Engineer: The target is UBX domain-containing protein 4, from Pentapetalae: MESTCKIDKQKGGGDLGCHQKILQLQNLLHLLWKRKRHELSSLPIRPATKTEQMRECLRSLKQNHKEDDAKVKRAFQTLLTFVGNVARNPDEEKYRKIRLTNQSFQDRVGSFKGGIEFLELCEFERVEGSEFLFLPRDKVDMAVLNSAGSELDSAIKNPFFGVL

The starting minibinder is: QSYFNIFDLLPPNIMMDGLNRLKNLGVPDEKIDKLFEARSYEQVAEVLKDYPDAYRYFMRVLRQ

Here is the predicted structure of the unmutated complex.
Amino acid sequence: MESTCKIDKQKGGGDLGCHQKILQLQNLLHLLWKRKRHELSSLPIRPATKTEQMRECLRSLKQNHKEDDAKVKRAFQTLLTFVGNVARNPDEEKYRKIRLTNQSFQDRVGSFKGGIEFLELCEFERVEGSEFLFLPRDKVDMAVLNSAGSELDSAIKNPFFGVL
Amino acid sequence: QSYFNIFDLLPPNIMMDGLNRLKNLGVPDEKIDKLFEARSYEQVAEVLKDYPDAYRYFMRVLRQ
């Protein structure tokens, strides 16, 4: 949102107040032009897909902790193991239940902004007053879990993940 | 994309309790990171070769 879009039949074609408004308008129109290019690819501006939300969640987690690559990798690997556990054992409650008060969970996932949010994107639920995240059996979605695993694996293996 | 590692054998809460105990037994974080790359009991033994109490404990966890 910081970019300003400028469209000008000829630069300097306005009065003094118009020049400042043209610069602001130009930045807005540049942003709208990027949206227009997206539309020409046959896609309107739309709500993010679950996969896109997952990718943004992981990108944000890495960006907010960019000085500690080892801790970010630990977070991603821990999340990948949790998601893989459910995908391999969807009927087993013990793989769908995570104790939030566990110190290693907090150290590896819970203390990172985005860690619990990623699990919630996978349909894990925090019940008010509960010490657990729980993924109900009827909320297990193999397509969501497979996407989550793929996004996590890519983020772990790509040293440039989150760098535009 | 699903690669076997030794933690794939463990439910989340068992895994997290196990990691708590390994840290309390003196296993440093970088060795714990290498456990996430271990794909066999032999590799677990190599990672924990200098931590015999942690090795014995963790093998009990893995074999339960």

Analyst: Every structure and every effect on binding here is predicted by a model, not measured.

Engineer: What does Phe36→Tyr do in the binder's second helix?

Analyst: The mutant is inferior by the score. Phe36 rests against target Gln77 and Arg108. Tyrosine keeps Gln77 and hydrogen-bonds to target Thr78, but leaves Arg108, so the new bond apparently does not repay the lost packing.

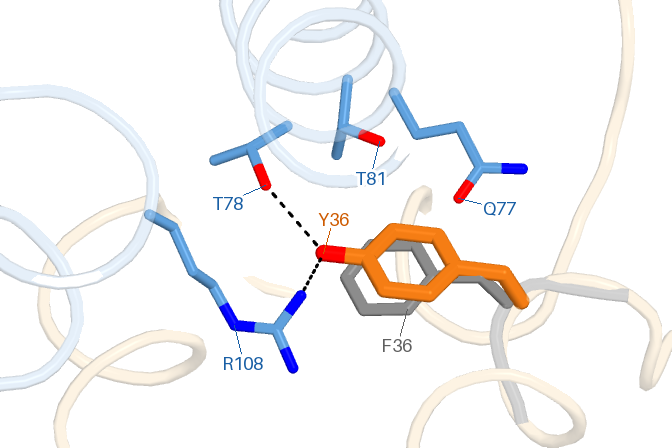
Phe36→Tyr, with the old side chain gray, the new one orange, and target Gln77, Thr78 and Arg108 blue. Here and below, any dashes link polar atoms that lie close in one sampled model; the text counts only contacts that most of the models share.

Engineer: And Pro12→Gly + Met16→Leu, in the first helix?

Analyst: By the score, it is far inferior. Pro12 nestles among target Phe82, Tyr95 and Ile98, whereas glycine only grazes the surface. Leu16 retains methionine's partners, target Phe82, Asn102, Ser104 and Phe105. That points toward the missing proline ring, though the pair cannot prove it.

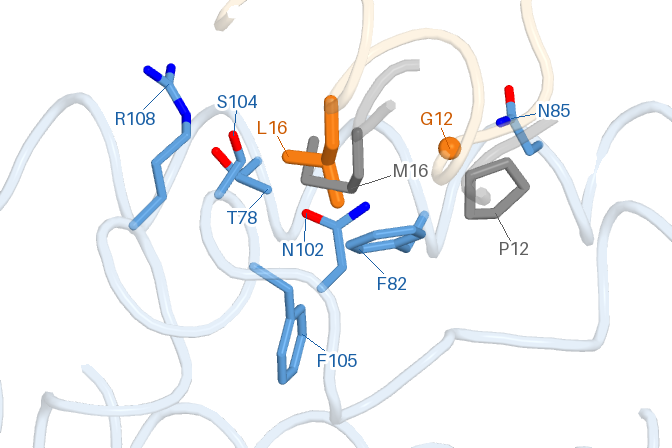
Pro12→Gly + Met16→Leu, with target Phe82, Asn85, Asn102, Ser104 and Phe105.

Engineer: How about Asp17→Gln, in the same helix?

Analyst: That one scores as inferior. Asp17 hydrogen-bonds to target Asn102, which glutamine hardly contacts, and binder Asn20 loses its own bond to Asn102. The longer, neutral side chain seems to upset a small polar network.

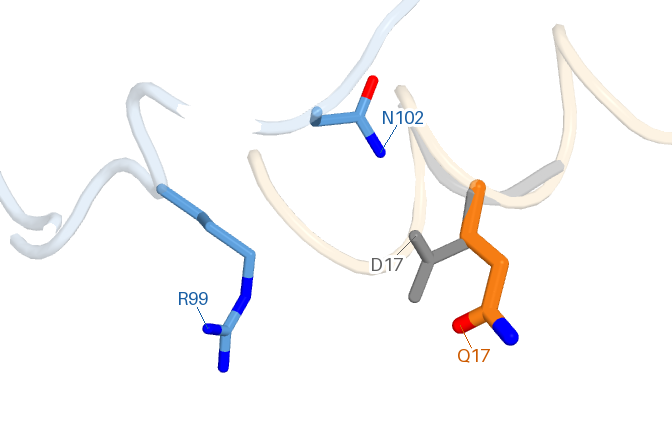
Asp17→Gln beside target Arg99 and Asn102.

Engineer: What about Leu19→Phe, further along?

Analyst: It is inferior by the score. Either side chain lies against target Arg108, but binder Phe36 now trades Arg108 for target Thr78. The added ring may displace its neighbour from the same contact that Tyr36 gives up.

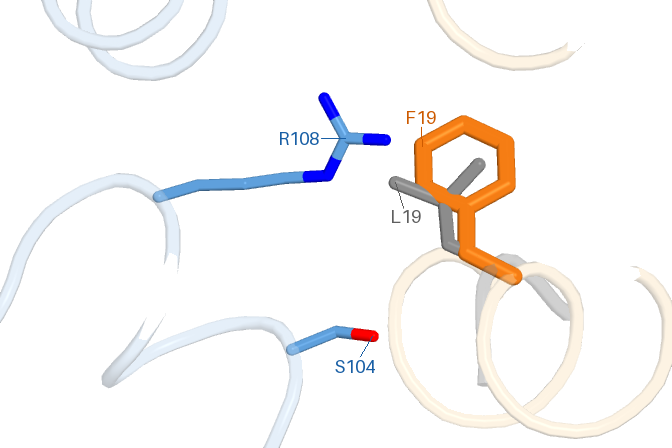
Leu19→Phe with target Ser104 and Arg108.

Engineer: What comes of Asn13→Tyr + Ile32→Tyr, one in each helix?

Analyst: The score is far inferior, and the binder cannot be placed reliably. Asn13 ordinarily hydrogen-bonds to the backbone of target Lys97 and Arg99, while Ile32 just brushes target Arg108. A bulky ring probably cannot replace a small amide along that strand, but either swap could be responsible.

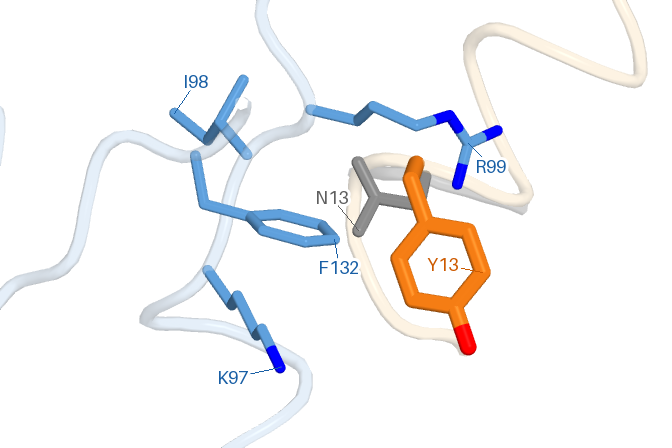
Asn13→Tyr laid onto the earlier design's pose, with target Lys97, Ile98 and Arg99.

Engineer: And Gln1→Met, at the binder's tip?

Analyst: The score is essentially unchanged. Neither residue makes lasting contact with the target, and Gln1 stays.

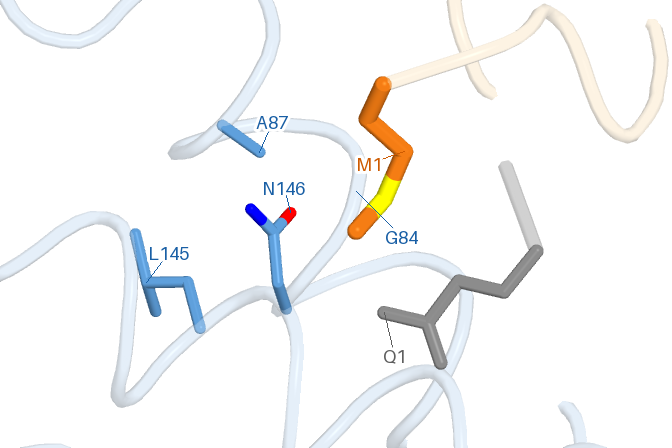
Gln1→Met, with the old binder laid onto the new pose, and target Gly84, Ala87, Leu145 and Asn146.

Engineer: How does Met16→Ser + Asp29→Glu fare?

Analyst: It comes out inferior by the score. Serine keeps only target Asn102, abandoning Phe82, Ser104 and Phe105. In the second helix, Glu29 forms salt bridges with target Arg74 and Arg108, where aspartate scarcely reaches Arg74. Plausibly, the new charge pairs cannot offset the lost hydrophobic contact.

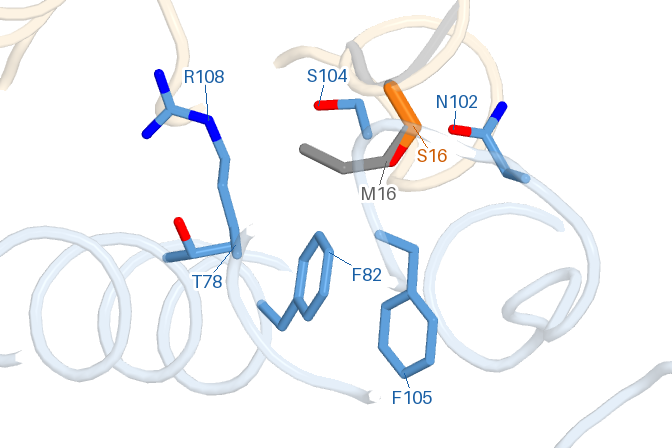
Met16→Ser with target Phe82, Asn102, Ser104 and Phe105.

Engineer: What about Tyr3→Gly + Pro12→Phe?

Analyst: This mutant is far inferior by the score, with no dependable binding arrangement. Tyr3, in the binder's opening loop, has no consistent partner in the starting design. Phenylalanine may be too large for proline's niche by target Phe82 and Tyr95, although the two effects are not separated.

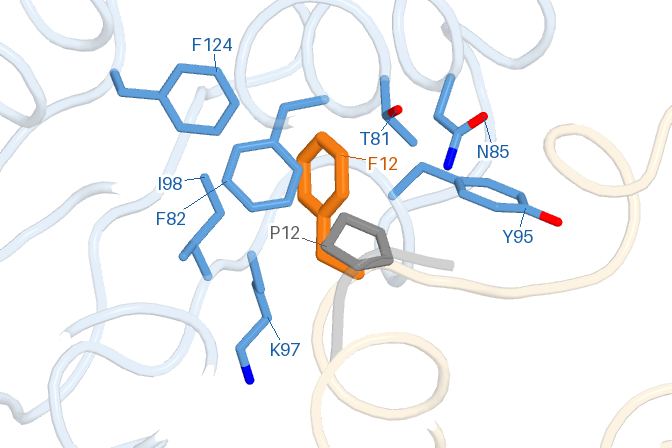
Pro12→Phe among target Phe82, Tyr95 and Ile98.

Engineer: And Pro12→Val alone?

Analyst: Far inferior by the score, even alone. Valine still meets target Phe82 and Ile98 but loses Tyr95, and binder Asp33 loses its salt bridge to target Arg74. Being small and hydrophobic appears insufficient. Proline's ring probably both fits the niche and stiffens the start of the helix.

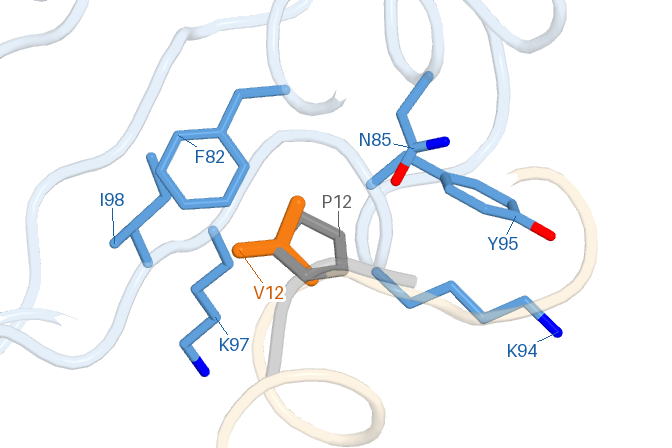
Pro12→Val with target Phe82, Tyr95 and Ile98.

Engineer: What happens with Leu19→Gln + Asp33→Ser?

Analyst: The score marks it far inferior, and its placement is uncertain. The swaps remove both the leucine lying along target Arg108 and the charge that pairs with target Arg74. Either loss, or both, could matter.

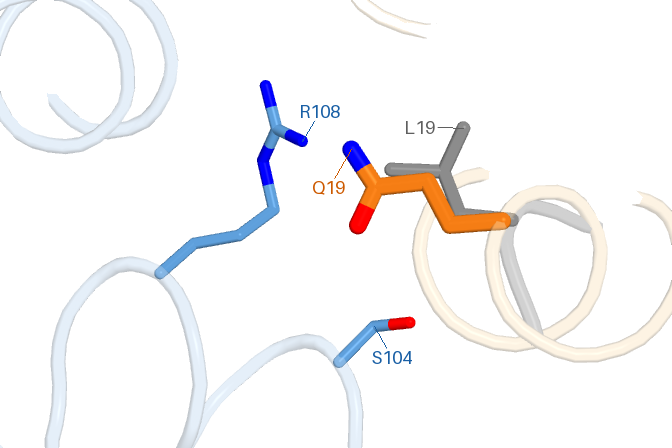
Leu19→Gln laid onto the earlier design's pose, with target Ser104 and Arg108.

Engineer: How about Pro12→Arg + Met16→Val?

Analyst: It too is far inferior by the score, and has no trustworthy pose. Both original residues meet target Phe82. Arginine would bring bulk and charge to that hydrophobic patch, while valine is short and less suited to a helix, so both are plausible causes.

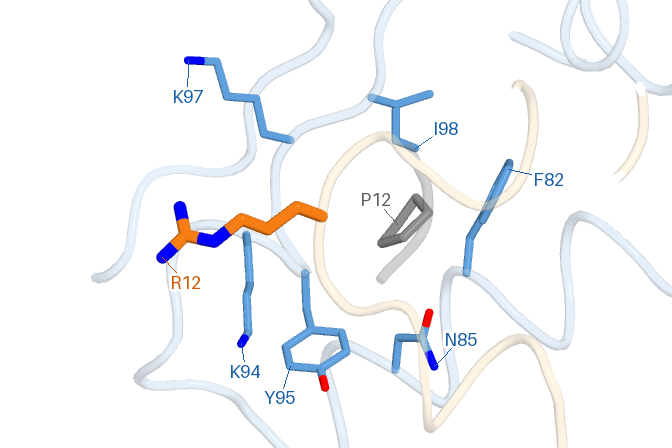
Pro12→Arg laid onto the earlier design's pose, with target Phe82, Tyr95 and Ile98.

Engineer: And Ser2→Lys + Met16→Leu?

Analyst: This mutant is superior by the score and replaces the starting sequence as the working design. Binder position 2 has no stable contact before or after, and Leu16 meets the same target residues as methionine, including Phe82 and Phe105. The contacts do not explain the gain, and neither swap can claim it alone. It does suggest that glycine is the problem in Pro12→Gly + Met16→Leu.

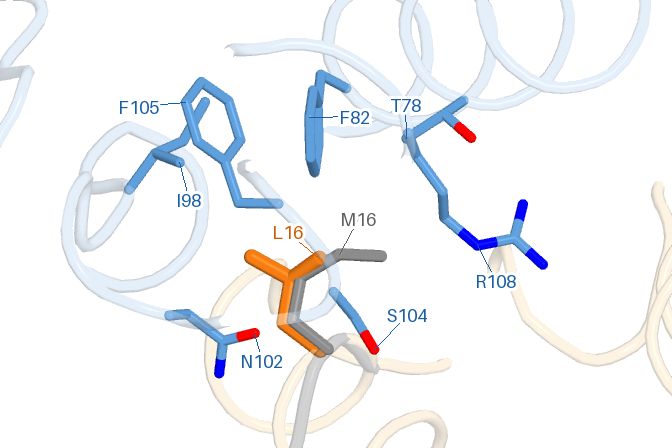
Met16→Leu with target Phe82, Asn102, Ser104 and Phe105.

Engineer: On that working design, what does Phe7→Leu do?

Analyst: It is about level by the score, so Phe7 stays. Both loop residues only skim target Thr81 and Asn85. Elsewhere, new polar contacts, including one from binder Asp33 to target Arg108, accompany the loss of binder Met15's packing against target Thr81.

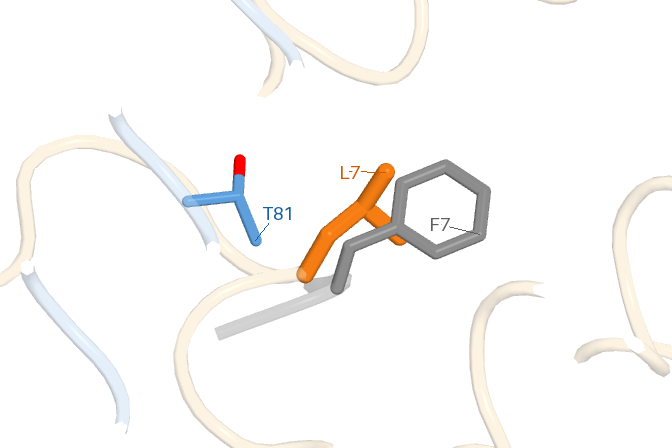
Phe7→Leu near target Thr81.

Engineer: What about Phe7→Tyr + Asp8→Ser?

Analyst: The pair scores as inferior. Tyr7 remains peripheral, and Ser8 replaces aspartate's salt bridge to target Arg88 with a hydrogen bond from its own backbone. Further off, despite some gains, binder Asn20 loses bonds to target Asn102 and the Ser104 backbone, and binder Phe36 leaves target Arg108. The cost may lie in those distant shifts.

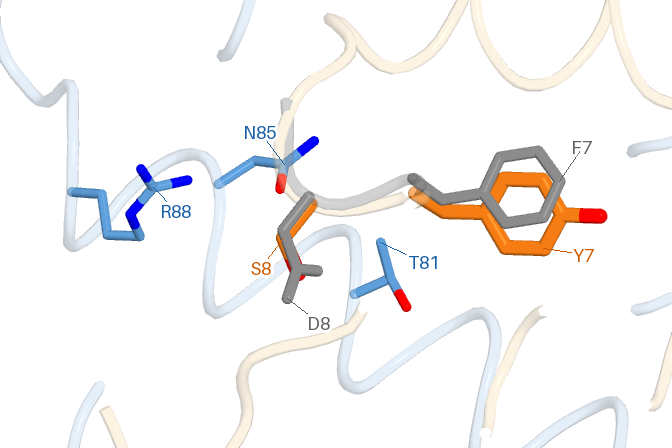
Phe7→Tyr + Asp8→Ser with target Thr81, Asn85 and Arg88.

Engineer: And Asp8→Asn alone?

Analyst: By the score it is superior, and it joins the working design. Asn8 gives up the salt bridge but still leans on target Arg88, and it hydrogen-bonds to target Asn85 and the Thr81 backbone. Binder Asn5 also gains a bond to Thr81. An amide can donate hydrogen bonds where a carboxylate cannot, which likely suits this target helix.

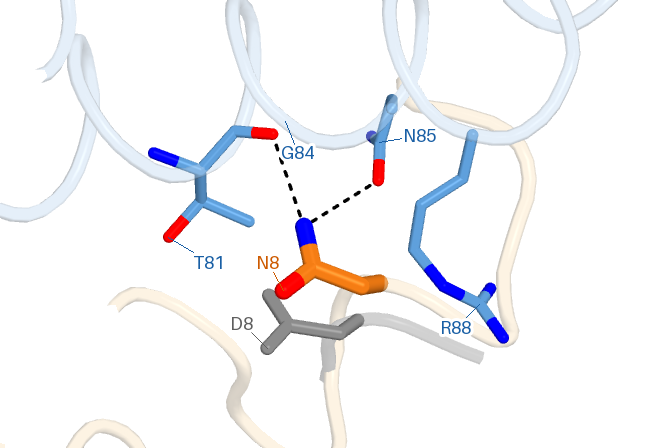
Asp8→Asn with target Thr81, Gly84, Asn85 and Arg88.

Engineer: How does Asn5→Asp + Leu16→Phe fare?

Analyst: It is far inferior by the score, and the model finds no convincing placement. Aspartate may disturb the loop's bond to target Thr81, and phenylalanine may crowd target Phe82 and Phe105. Their shares are unknown.

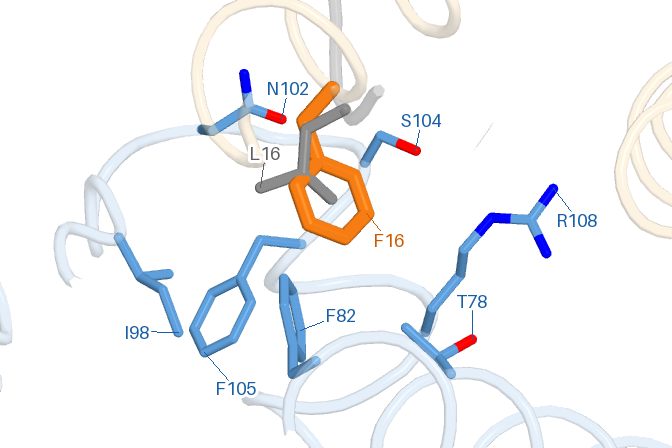
Leu16→Phe with target Phe82, Ile98 and Phe105.

Engineer: What about Lys2→Arg + Leu10→Ile, both in the opening loop?

Analyst: The score is comparable, and neither is kept. Arg2 comes just within reach of target Ser150. Ile10 lacks leucine's backbone bond to target Asn85, perhaps balanced by gains such as a salt bridge from binder Lys23 to target Asp107.

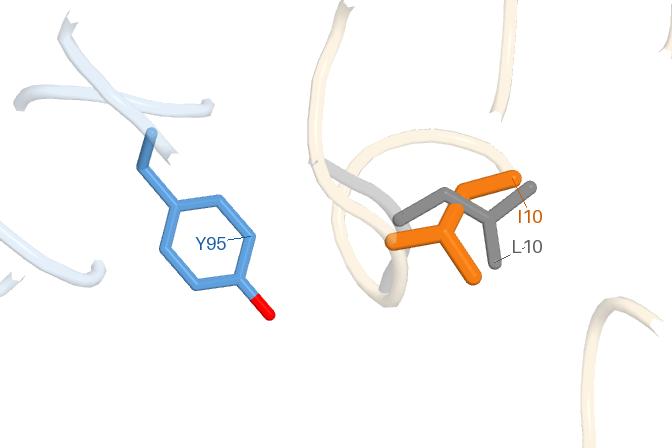
Leu10→Ile beside target Tyr95.

Engineer: And Tyr3→Asp?

Analyst: That swap is inferior by the score. In the working design, Tyr3 now lies across target Leu80, Gly149, Ser150 and Asp153. Aspartate pairs with target Lys157, but loses that packing and sits near the like-charged Asp153, which probably outweighs the new bridge.

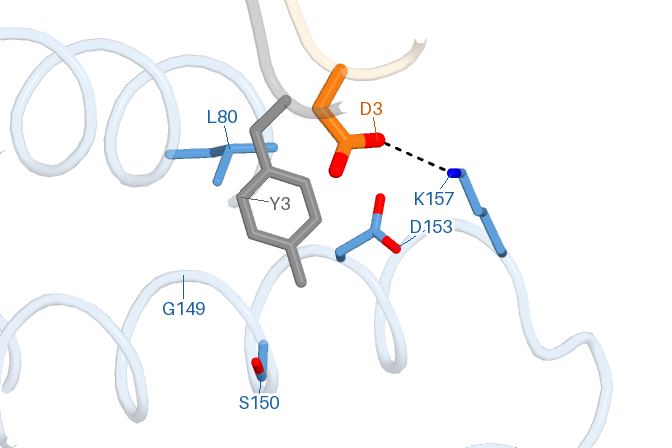
Tyr3→Asp with target Leu80, Gly149, Ser150, Asp153 and Lys157.

Engineer: Which design is best overall?

Analyst: The one carrying Ser2→Lys + Asp8→Asn + Met16→Leu, which is far superior to the start by the score and has a confidently predicted interface: QKYFNIFNLLPPNIMLDGLNRLKNLGVPDEKIDKLFEARSYEQVAEVLKDYPDAYRYFMRVLRQ

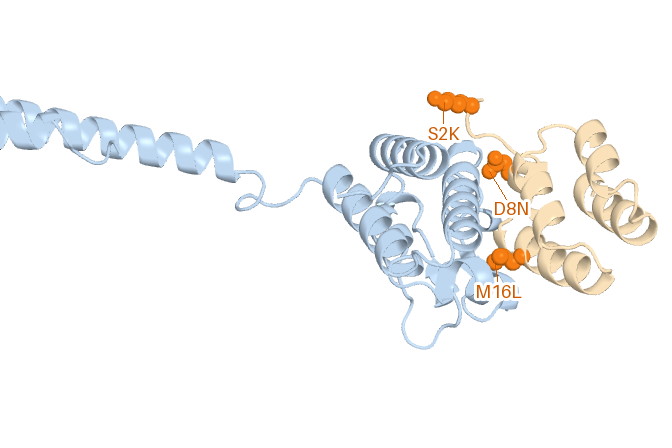
The whole final complex, with the target pale blue, the binder pale orange, and side chains that differ from the start as orange spheres.

Engineer: So what does this target want from a binder?

Analyst: The predictions favor a closely fitted hydrophobic centre around target Phe82: proline at binder position 12, supported by Met15, with leucine or methionine at 16. Around it they favor short polar side chains, with binder Asn13 reaching the target's strand backbone, Asp17 and Asn20 meeting target Asn102, and a neutral amide at position 8 for target Thr81 and Asn85. At the edges, binder Leu19 and Phe36 flank target Arg108, binder Asp33 pairs with target Arg74, and binder Tyr3 covers the patch by target Leu80.

They disfavor replacing binder Pro12, putting glutamine at 17, enlarging 19 or 36, and placing an acid at 3. Tyrosine at 13 and serine, valine or phenylalanine at 16 also look risky, though only paired swaps speak to those. Extra salt bridges are no dependable route to stronger predicted binding, particularly when packing is lost along the way.